Interviewer: The target is an ABM domain-containing protein from Streptomyces, with this sequence: MAGGYALVVRFTLRDSSAALQFDDLVAQTIEGIRTEAGTLVYAVHTPVDEPLVRVFYELYADRDAFEVHEDQVHTQRFLAAREVLLSNVEVTFLNELEDLSKRPGTEQS

The starting design is an 85-residue minibinder: DAELDRLEREAKNAYAEGRRKRGGEPDETMDYSFRQLMRLARFLRELLRRIDEAGGEDEELKEVARIVRTAFKRLRREFIRLFVQ

A model of the two together, with the target as the first chain:
């Protein structure tokens, strides 16, 4: 059963100033990510009552699509610039069970 | 860049040791972290090349390169702590 490759990433920011700067970095990065054909979902969240935490859900068409995303200049810049802002990063790598999933809708064609 | 060359070699040696300690078994987190390190090293080399092409006059590129170098050093230190030591 072929499904997407996904990640859940939990970022903990050092303080509220770092969190604002992190959000600015994400804003600078997301436009490039939106151009990536193999990046199917890139969803950025805050937990309901953890203001210094950001949770990303990322879904890629396959492992190669993930590597393409990781090779982008905007991704590498984000990786480098965010390091000073973080107190912790937790990553969970996921194989999508596509037959058991509902992906976000796309624009009606 | 002698510092980057040395630090990159140290990272590659650390990765090999981490793999050895795990009996060659895959470790998705260690492998991902190592790929991130190698991507940053490549990105830094490209930034340094572009700075040289600009005759050392592109202050914005120099600042980006400084940020990337700092991130590489920090991530390399954390990699060794988590997976080798």
């Amino acid at each position: 059963m072929a499904g997407g490759y996904a990640l859940v990433v939990r970022f903990t920011l050092r303080d509220s100033s770092a969190a604002l700067q992190f959000d600015d970095l994400v804003a600078q990065t997301i436009e490039g990510i939106r151009t990536e054909a193999g990046t199917l979902v890139y969803a950025v969240h805050t937990p309901v009552d953890e203001p210094l935490v950001r949770v990303f859900y990322e879904l890629y068409a396959d492992r190669d699509a993930f590597e393409v995303h990781e090779d982008q200049v905007h991704t590498q810049r984000f990786l480098a610039a965010r390091e000073v802002l973080l107190s912790n990063v937790e990553v969970t790598f996921l194989n999508e069970l596509e037959d058991l999933s509902k992906r976000p809708g796309t624009e009606q064609s | 860049d002698a510092e980057l060359d040395r630090l990159e070699r140290e990272a590659k040696n650390a990765y090999a040791e981490g793999r050895r300690k795990r009996g060659g078994e895959p470790d998705e987190t260690m492998d991902y972290s190592f790929r991130q390190l190698m991507r940053l090293a490549r990105f830094l080399r490209e930034l340094l090349r572009r700075i040289d092409e600009a005759g050392g006059e592109d202050e914005e590129l120099k600042e980006v390169a400084r940020i990337v170098r700092t991130a590489f050093k920090r991530l390399r230190r954390e990699f060794i702590r988590l997976f080798v030591q």

Where do the two meet?

Designer: Every structure and outcome here is a computational prediction, and none is an assay result. The binder's second and third helices lie against a mostly helical face of the target. Helix 2 runs from the target's aromatic Phe66 and Phe93, past its acidic Glu67, Glu70 and Asp71, to its Leu79 and Ala80. Helix 3 covers the target's Ala80, Ala81 and Glu83.

Interviewer: With the starting design as the parent sequence, does the replacement L40A leave binding intact?

Designer: No, it is predicted to impair binding severely. The binder's Leu40, on helix 2, rests against the target's Leu79 and Ala80, and the alanine variant has no reliable bound arrangement. A methyl group probably leaves too much of that hydrophobic space empty. Leucine stays.

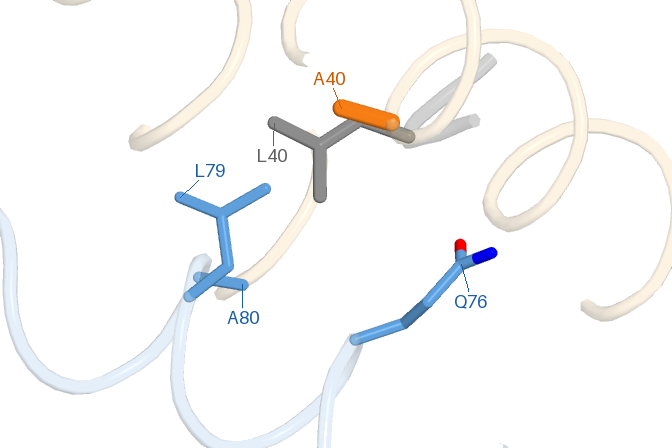
L40A is shown with the old side chain in gray, the new one in orange, and the target's Gln76, Leu79 and Ala80 in blue. In every panel, a dashed line is a polar contact in that particular model; a bond that most other predictions lack is treated as absent in the text.

Interviewer: Is the variant with both R76L and L82K an upgrade or a downgrade?

Designer: A predicted upgrade, and it becomes the parent sequence. Both positions are on helix 3. Binder position 76 makes no lasting contact with the target as either residue. Neither does the binder's Leu82, whereas Lys82 just grazes the target's Val89. So light a touch explains little, and neither replacement can take the credit alone.

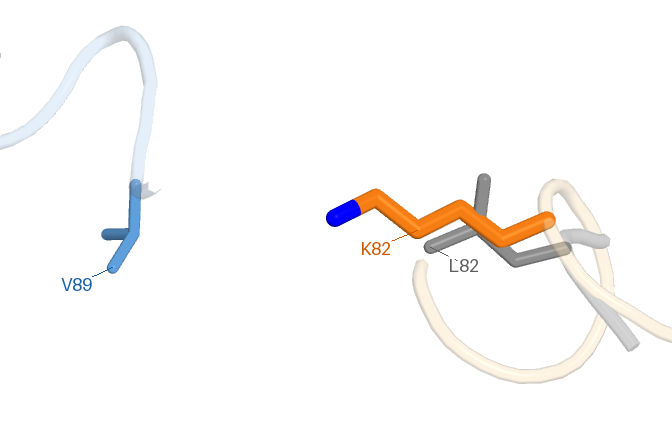
L82K is shown beside the target's Val89.

Interviewer: Would the V64Q variant bind more weakly than the new parent sequence, or more strongly?

Designer: More strongly, by prediction, so it is carried forward. At this helix 3 position, valine and glutamine both only brush the target's Arg77, and elsewhere the binder's Leu75 loses contact with the target's Leu79. A polar amide may suit a charged neighbour better, but the contacts do not show a clear cause.

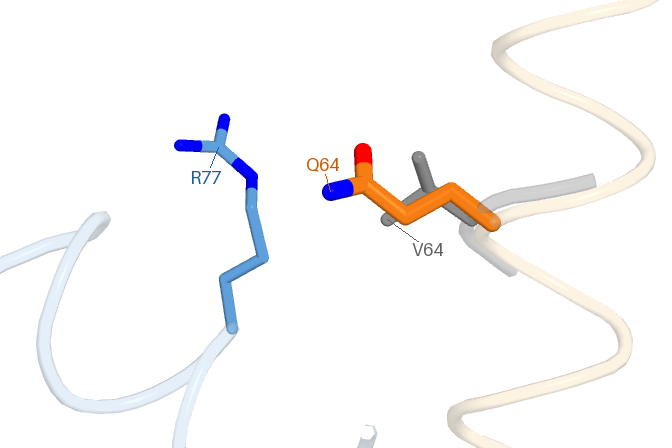
V64Q is shown with the target's Arg77.

Interviewer: Is F43V bad news for binding?

Designer: Yes, the prediction is very bad news, and phenylalanine stays. The binder's Phe43, on helix 2, lies against the target's Gln76 and Arg77. With valine, no convincing complex emerges. A short, branched side chain probably cannot span the surface that the ring covers.

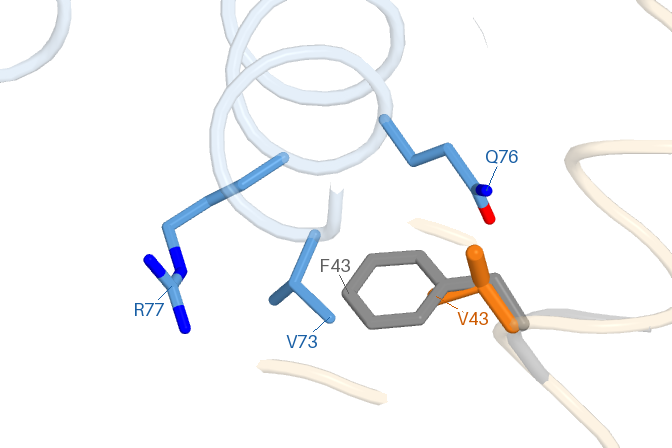
The F43V variant is laid onto the parent's pose, near the target's Val73, Gln76 and Arg77.

Interviewer: Does R42E leave binding intact?

Designer: Yes, predicted binding is essentially untouched. The binder's Arg42, on helix 2, forms a salt bridge with the target's Asp71, while glutamate finds no stable partner. That bridge seems dispensable, perhaps because the binder's Arg39 also pairs with the same aspartate. The parent sequence is unchanged.

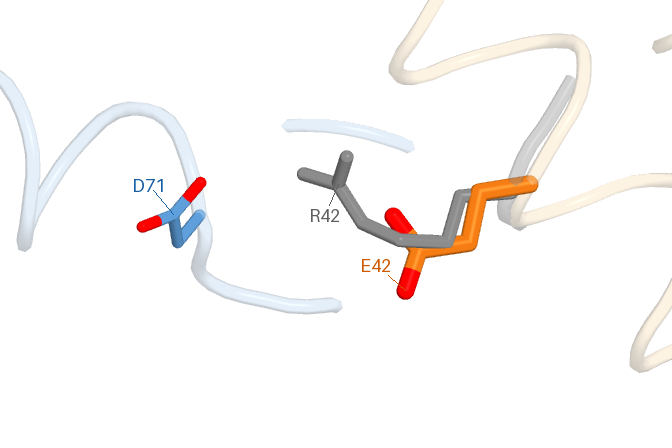
R42E is shown with the target's Asp71.

Interviewer: For binding to the target, is F43L an upgrade or a downgrade?

Designer: A computed downgrade, so it is set aside. Leucine keeps the contact with the target's Gln76 but gives up its Arg77. The binder's Arg42 also loses its bridge to the target's Asp71, and the binder's Val68 comes off the target's Ala80. Leucine costs less than valine, which suggests that reach matters here.

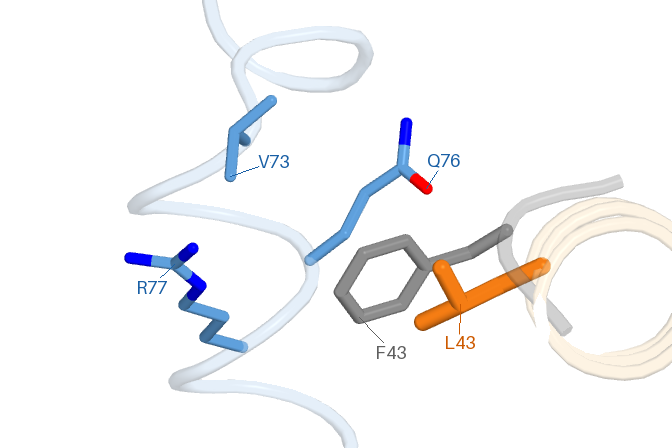
F43L is shown among the target's Val73, Gln76 and Arg77.

Interviewer: Would A71G make binding weaker or stronger?

Designer: Stronger is the expectation, and it joins the parent sequence. The binder's Ala71, on helix 3, presses on the target's Ala80 and Glu83, which glycine hardly reaches. The binder's Ile67 gains contact with the target's Ala81, although the binder's Glu28 loses its salt bridge to the target's Arg63. Glycine usually destabilizes a helix, but removing the methyl may let this one seat better.

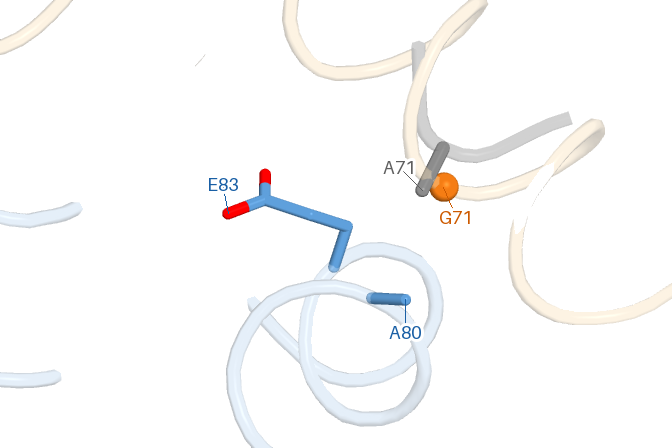
A71G is shown opposite the target's Ala80 and Glu83.

Interviewer: Is Y32F bad news for binding?

Designer: No, neither good nor bad as modelled, and tyrosine is retained. The binder's Tyr32, on helix 2, nestles against the target's Phe66, Glu70 and Phe93 and hydrogen-bonds to that glutamate. Phenylalanine keeps the packing without the hydrogen bond, so the ring appears to matter more than the hydroxyl.

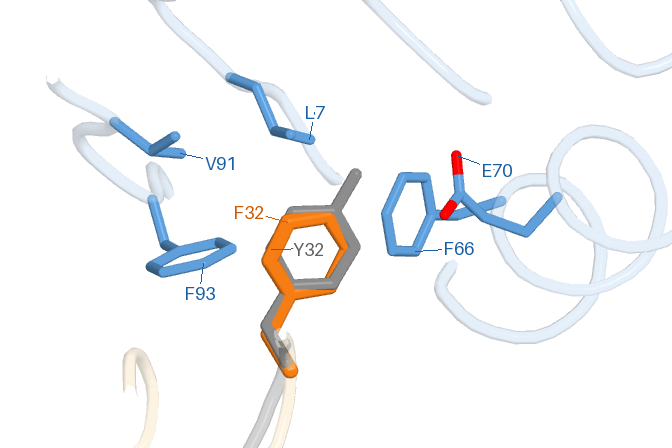
Y32F is shown with the target's Leu7, Phe66, Glu70, Val91 and Phe93.

Interviewer: Do L75F and K82A together leave binding intact?

Designer: No, they are predicted to impair it, and neither is kept. On helix 3, the binder's Leu75 touches the target's Glu83, and phenylalanine adds the target's Leu79. The binder's Lys82, in the current parent sequence, hydrogen-bonds to the backbone of the target's Val89, and alanine loses that link. The missing bond or the bulkier ring could be responsible, and this variant cannot separate them.

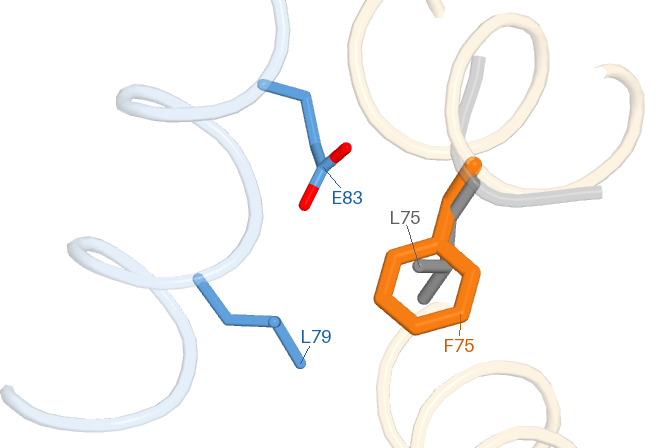
L75F is shown beside the target's Leu79 and Glu83.

Interviewer: Is the I67L variant an upgrade or a downgrade?

Designer: A downgrade in predicted binding, so isoleucine stays. The binder's Ile67, on helix 3, sits against the target's Ala81, whereas leucine only skims the target's Ala80. The binder's Leu75 regains the target's Leu79 without making up the difference. Isoleucine and leucine are isomers, so shape is the likely issue.

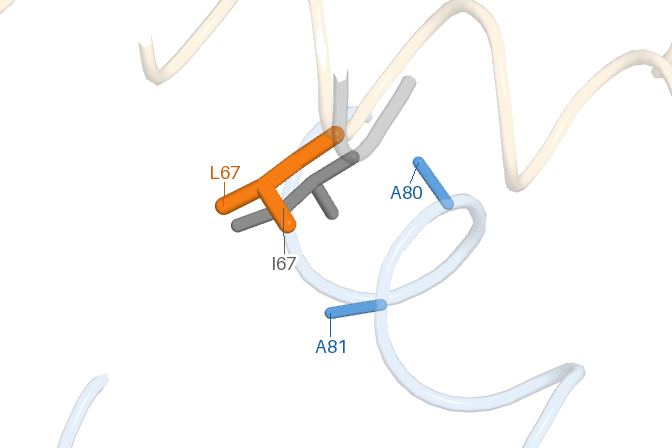
I67L is shown with the target's Ala80 and Ala81.

Interviewer: Would the L40F variant bind more weakly than the parent sequence, or more strongly?

Designer: Far more weakly, by prediction, and it is dropped. The binder's Leu40 now contacts the target's Gln76, Leu79 and Ala80. Phenylalanine keeps the latter two, and the binder's Gln36 is separated from the target's Leu79. The rigid ring probably crowds a space that leucine fits well.

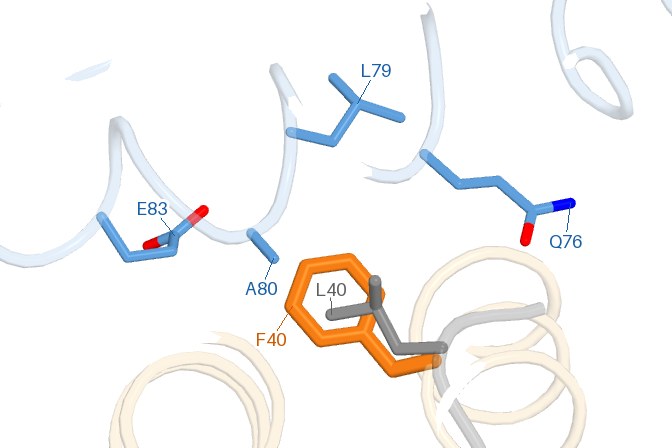
L40F is shown among the target's Gln76, Leu79, Ala80 and Glu83.

Interviewer: Does E28P spell bad news for binding?

Designer: No, the computed result is neither good nor bad, and the parent sequence keeps glutamate. Both residues lean on the target's Phe93, and the salt bridge from the binder's Glu28 is already absent. The position is near the start of helix 2, where proline is generally easier to accommodate, which may explain the tolerance.

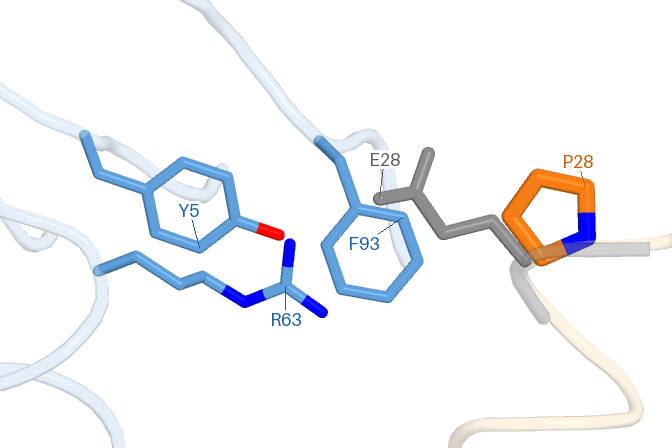
E28P is shown with the target's Tyr5, Arg63 and Phe93.

Interviewer: Does G71F leave binding intact?

Designer: No, it is expected to damage binding badly. The binder's Gly71 makes only faint contact with the target's Ala80 and Glu83, and with phenylalanine the binder cannot be placed with confidence. Since glycine also outperforms alanine, the helices probably pass too close here to admit a ring. Glycine stays.

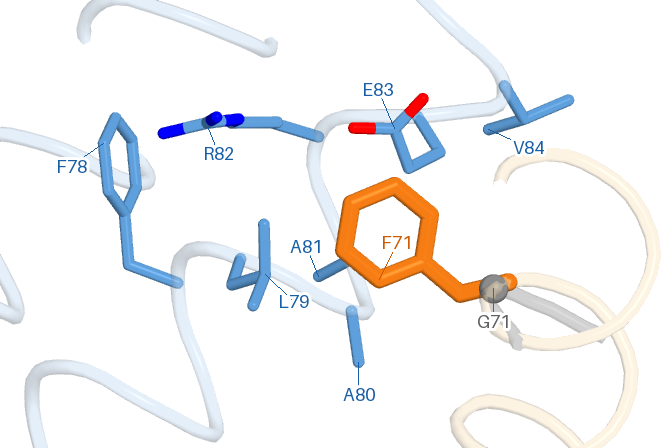
The G71F variant is laid onto the parent's pose, beside the target's Phe78 through Val84.

Interviewer: Is Y32R an upgrade or a downgrade?

Designer: A modelled downgrade, and it is not adopted. Like tyrosine, arginine lies against the target's Phe66 and Phe93, and it trades the packing and hydrogen bond with the target's Glu70 for a salt bridge. The binder's Glu28 and Leu75 also regain the target's Arg63 and Leu79, respectively. Those gains do not explain the decline, but a flexible, charged chain may suit the aromatic patch less well than a ring.

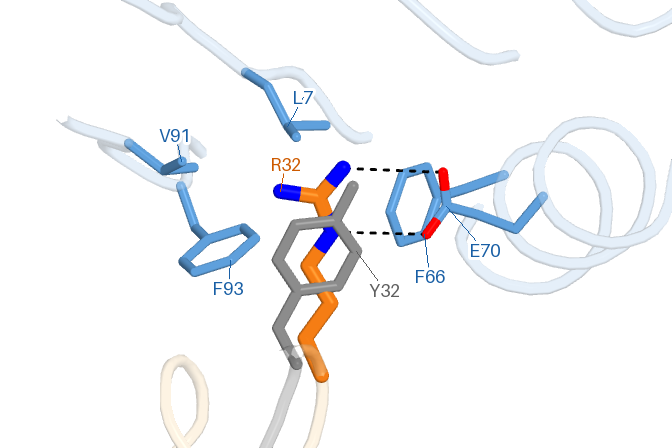
Y32R is shown with the target's Leu7, Phe66, Glu70, Val91 and Phe93.

Interviewer: Would I67Y make binding weaker or stronger?

Designer: Much weaker is the prediction, so the parent sequence stands. Isoleucine fits against the target's Ala81, while the tyrosine variant yields no trustworthy binding geometry. The target's small alanines allow a close approach, which a bulky ring probably obstructs.

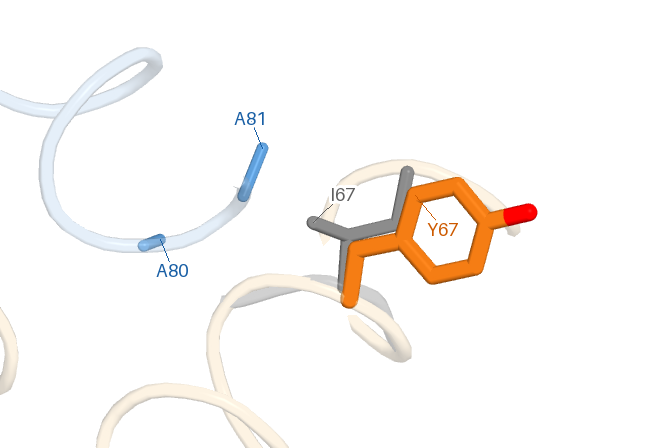
The I67Y variant is laid onto the parent's pose, by the target's Ala80 and Ala81.

Interviewer: Is Q36L bad news for binding?

Designer: Yes, predicted binding falls a long way, and glutamine stays. The binder's Gln36, on helix 2, touches the target's Leu79. Leucine does too, but the binder's Leu40 then loses its own contact with that residue. The branched side chain may disturb its neighbour one helical turn away, though this may not account for the whole loss.

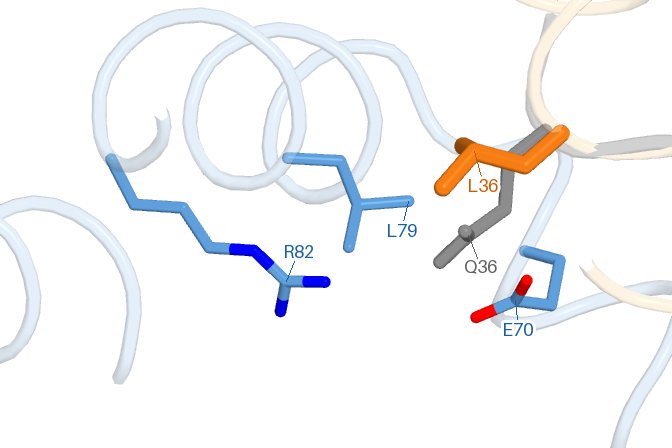
Q36L is shown with the target's Glu70, Leu79 and Arg82.

Interviewer: Do F43Y and R74Q together leave binding intact?

Designer: Yes, computed binding is about the same, and neither is carried forward. The binder's Phe43 now covers the target's Val73, Gln76 and Arg77, and tyrosine keeps the first two. On helix 3, the binder's Arg74 touches the target's Glu83 and Val84 but sits near the target's like-charged Arg14. Glutamine removes that repulsion along with the valine contact. The replacements could each be neutral or could cancel out.

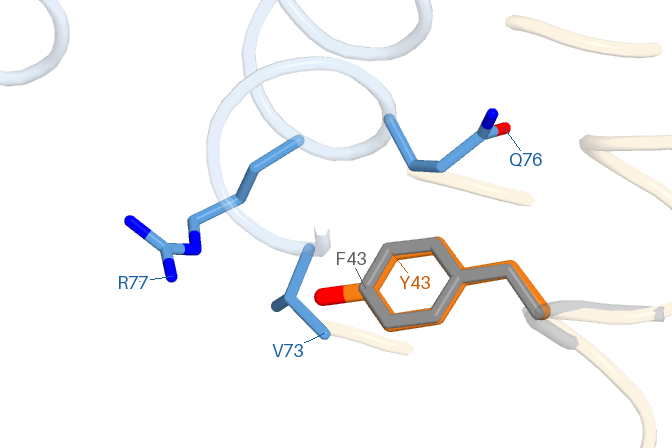
F43Y is shown among the target's Val73, Gln76 and Arg77.

Interviewer: Is the L40Y variant an upgrade or a downgrade?

Designer: A steep predicted downgrade, so leucine remains. It tucks against the target's Gln76, Leu79 and Ala80, whereas tyrosine leaves no dependable picture of the complex. Tyrosine probably crowds the site as phenylalanine seems to, while adding a hydroxyl that is costly to bury.

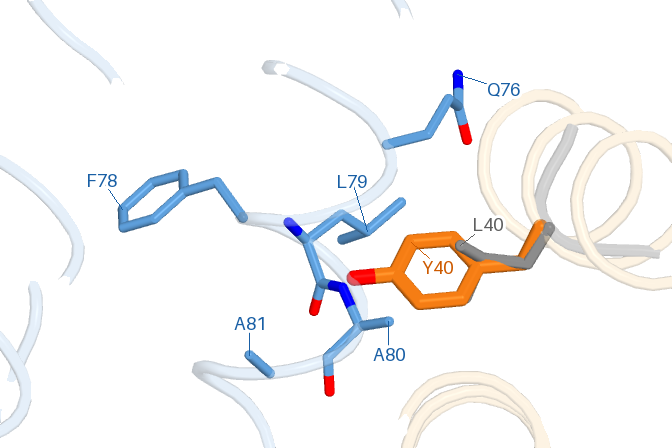
The L40Y variant is laid onto the parent's pose, near the target's Gln76 and Phe78 through Ala81.

Interviewer: Which design comes out best overall?

Designer: The one carrying V64Q, A71G, R76L and L82K. It has a confidently modelled interface and is predicted to bind far better than the starting design. Its sequence is: DAELDRLEREAKNAYAEGRRKRGGEPDETMDYSFRQLMRLARFLRELLRRIDEAGGEDEELKEQARIVRTGFKRLLREFIRKFVQ

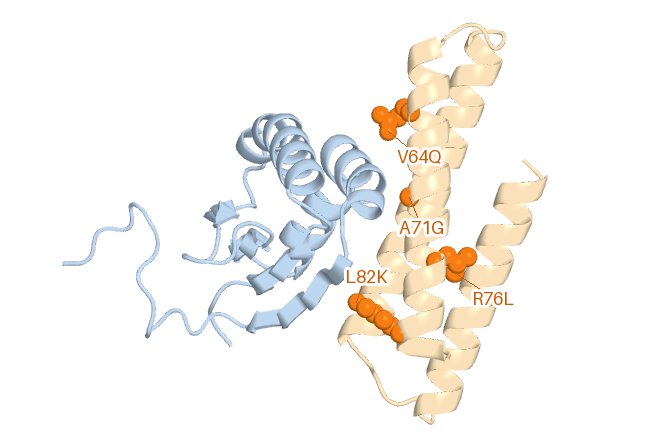
The whole final complex is shown with the target in pale blue, the binder in pale orange, and the side chains that differ from the start as orange spheres.

Interviewer: What does this target want from a binder?

Designer: The predictions favor a close fit around the target's Leu79, Ala80 and Ala81. On the binder's helix 2, that means leucine at 40 and glutamine at 36, flanked by aromatic rings at 32 and 43. On helix 3, they favor isoleucine at 67, glycine at 71 and glutamine at 64. The binder's Leu76 and Lys82 are favored as a pair, with the lysine reaching the target's backbone. The binder's Arg39 keeps its salt bridges to the target's Glu67 and Asp71, though no variant tests it, while binder positions 28 and 42 tolerate the replacements tried.

On the binder, the predictions argue against rings at 40, 67 or 71, smaller side chains at 40 or 43, leucine at 36 or 67, and arginine at 32. Across these variants, matching the shape of the target's surface appears to count for more than adding a salt bridge or hydrophobic bulk.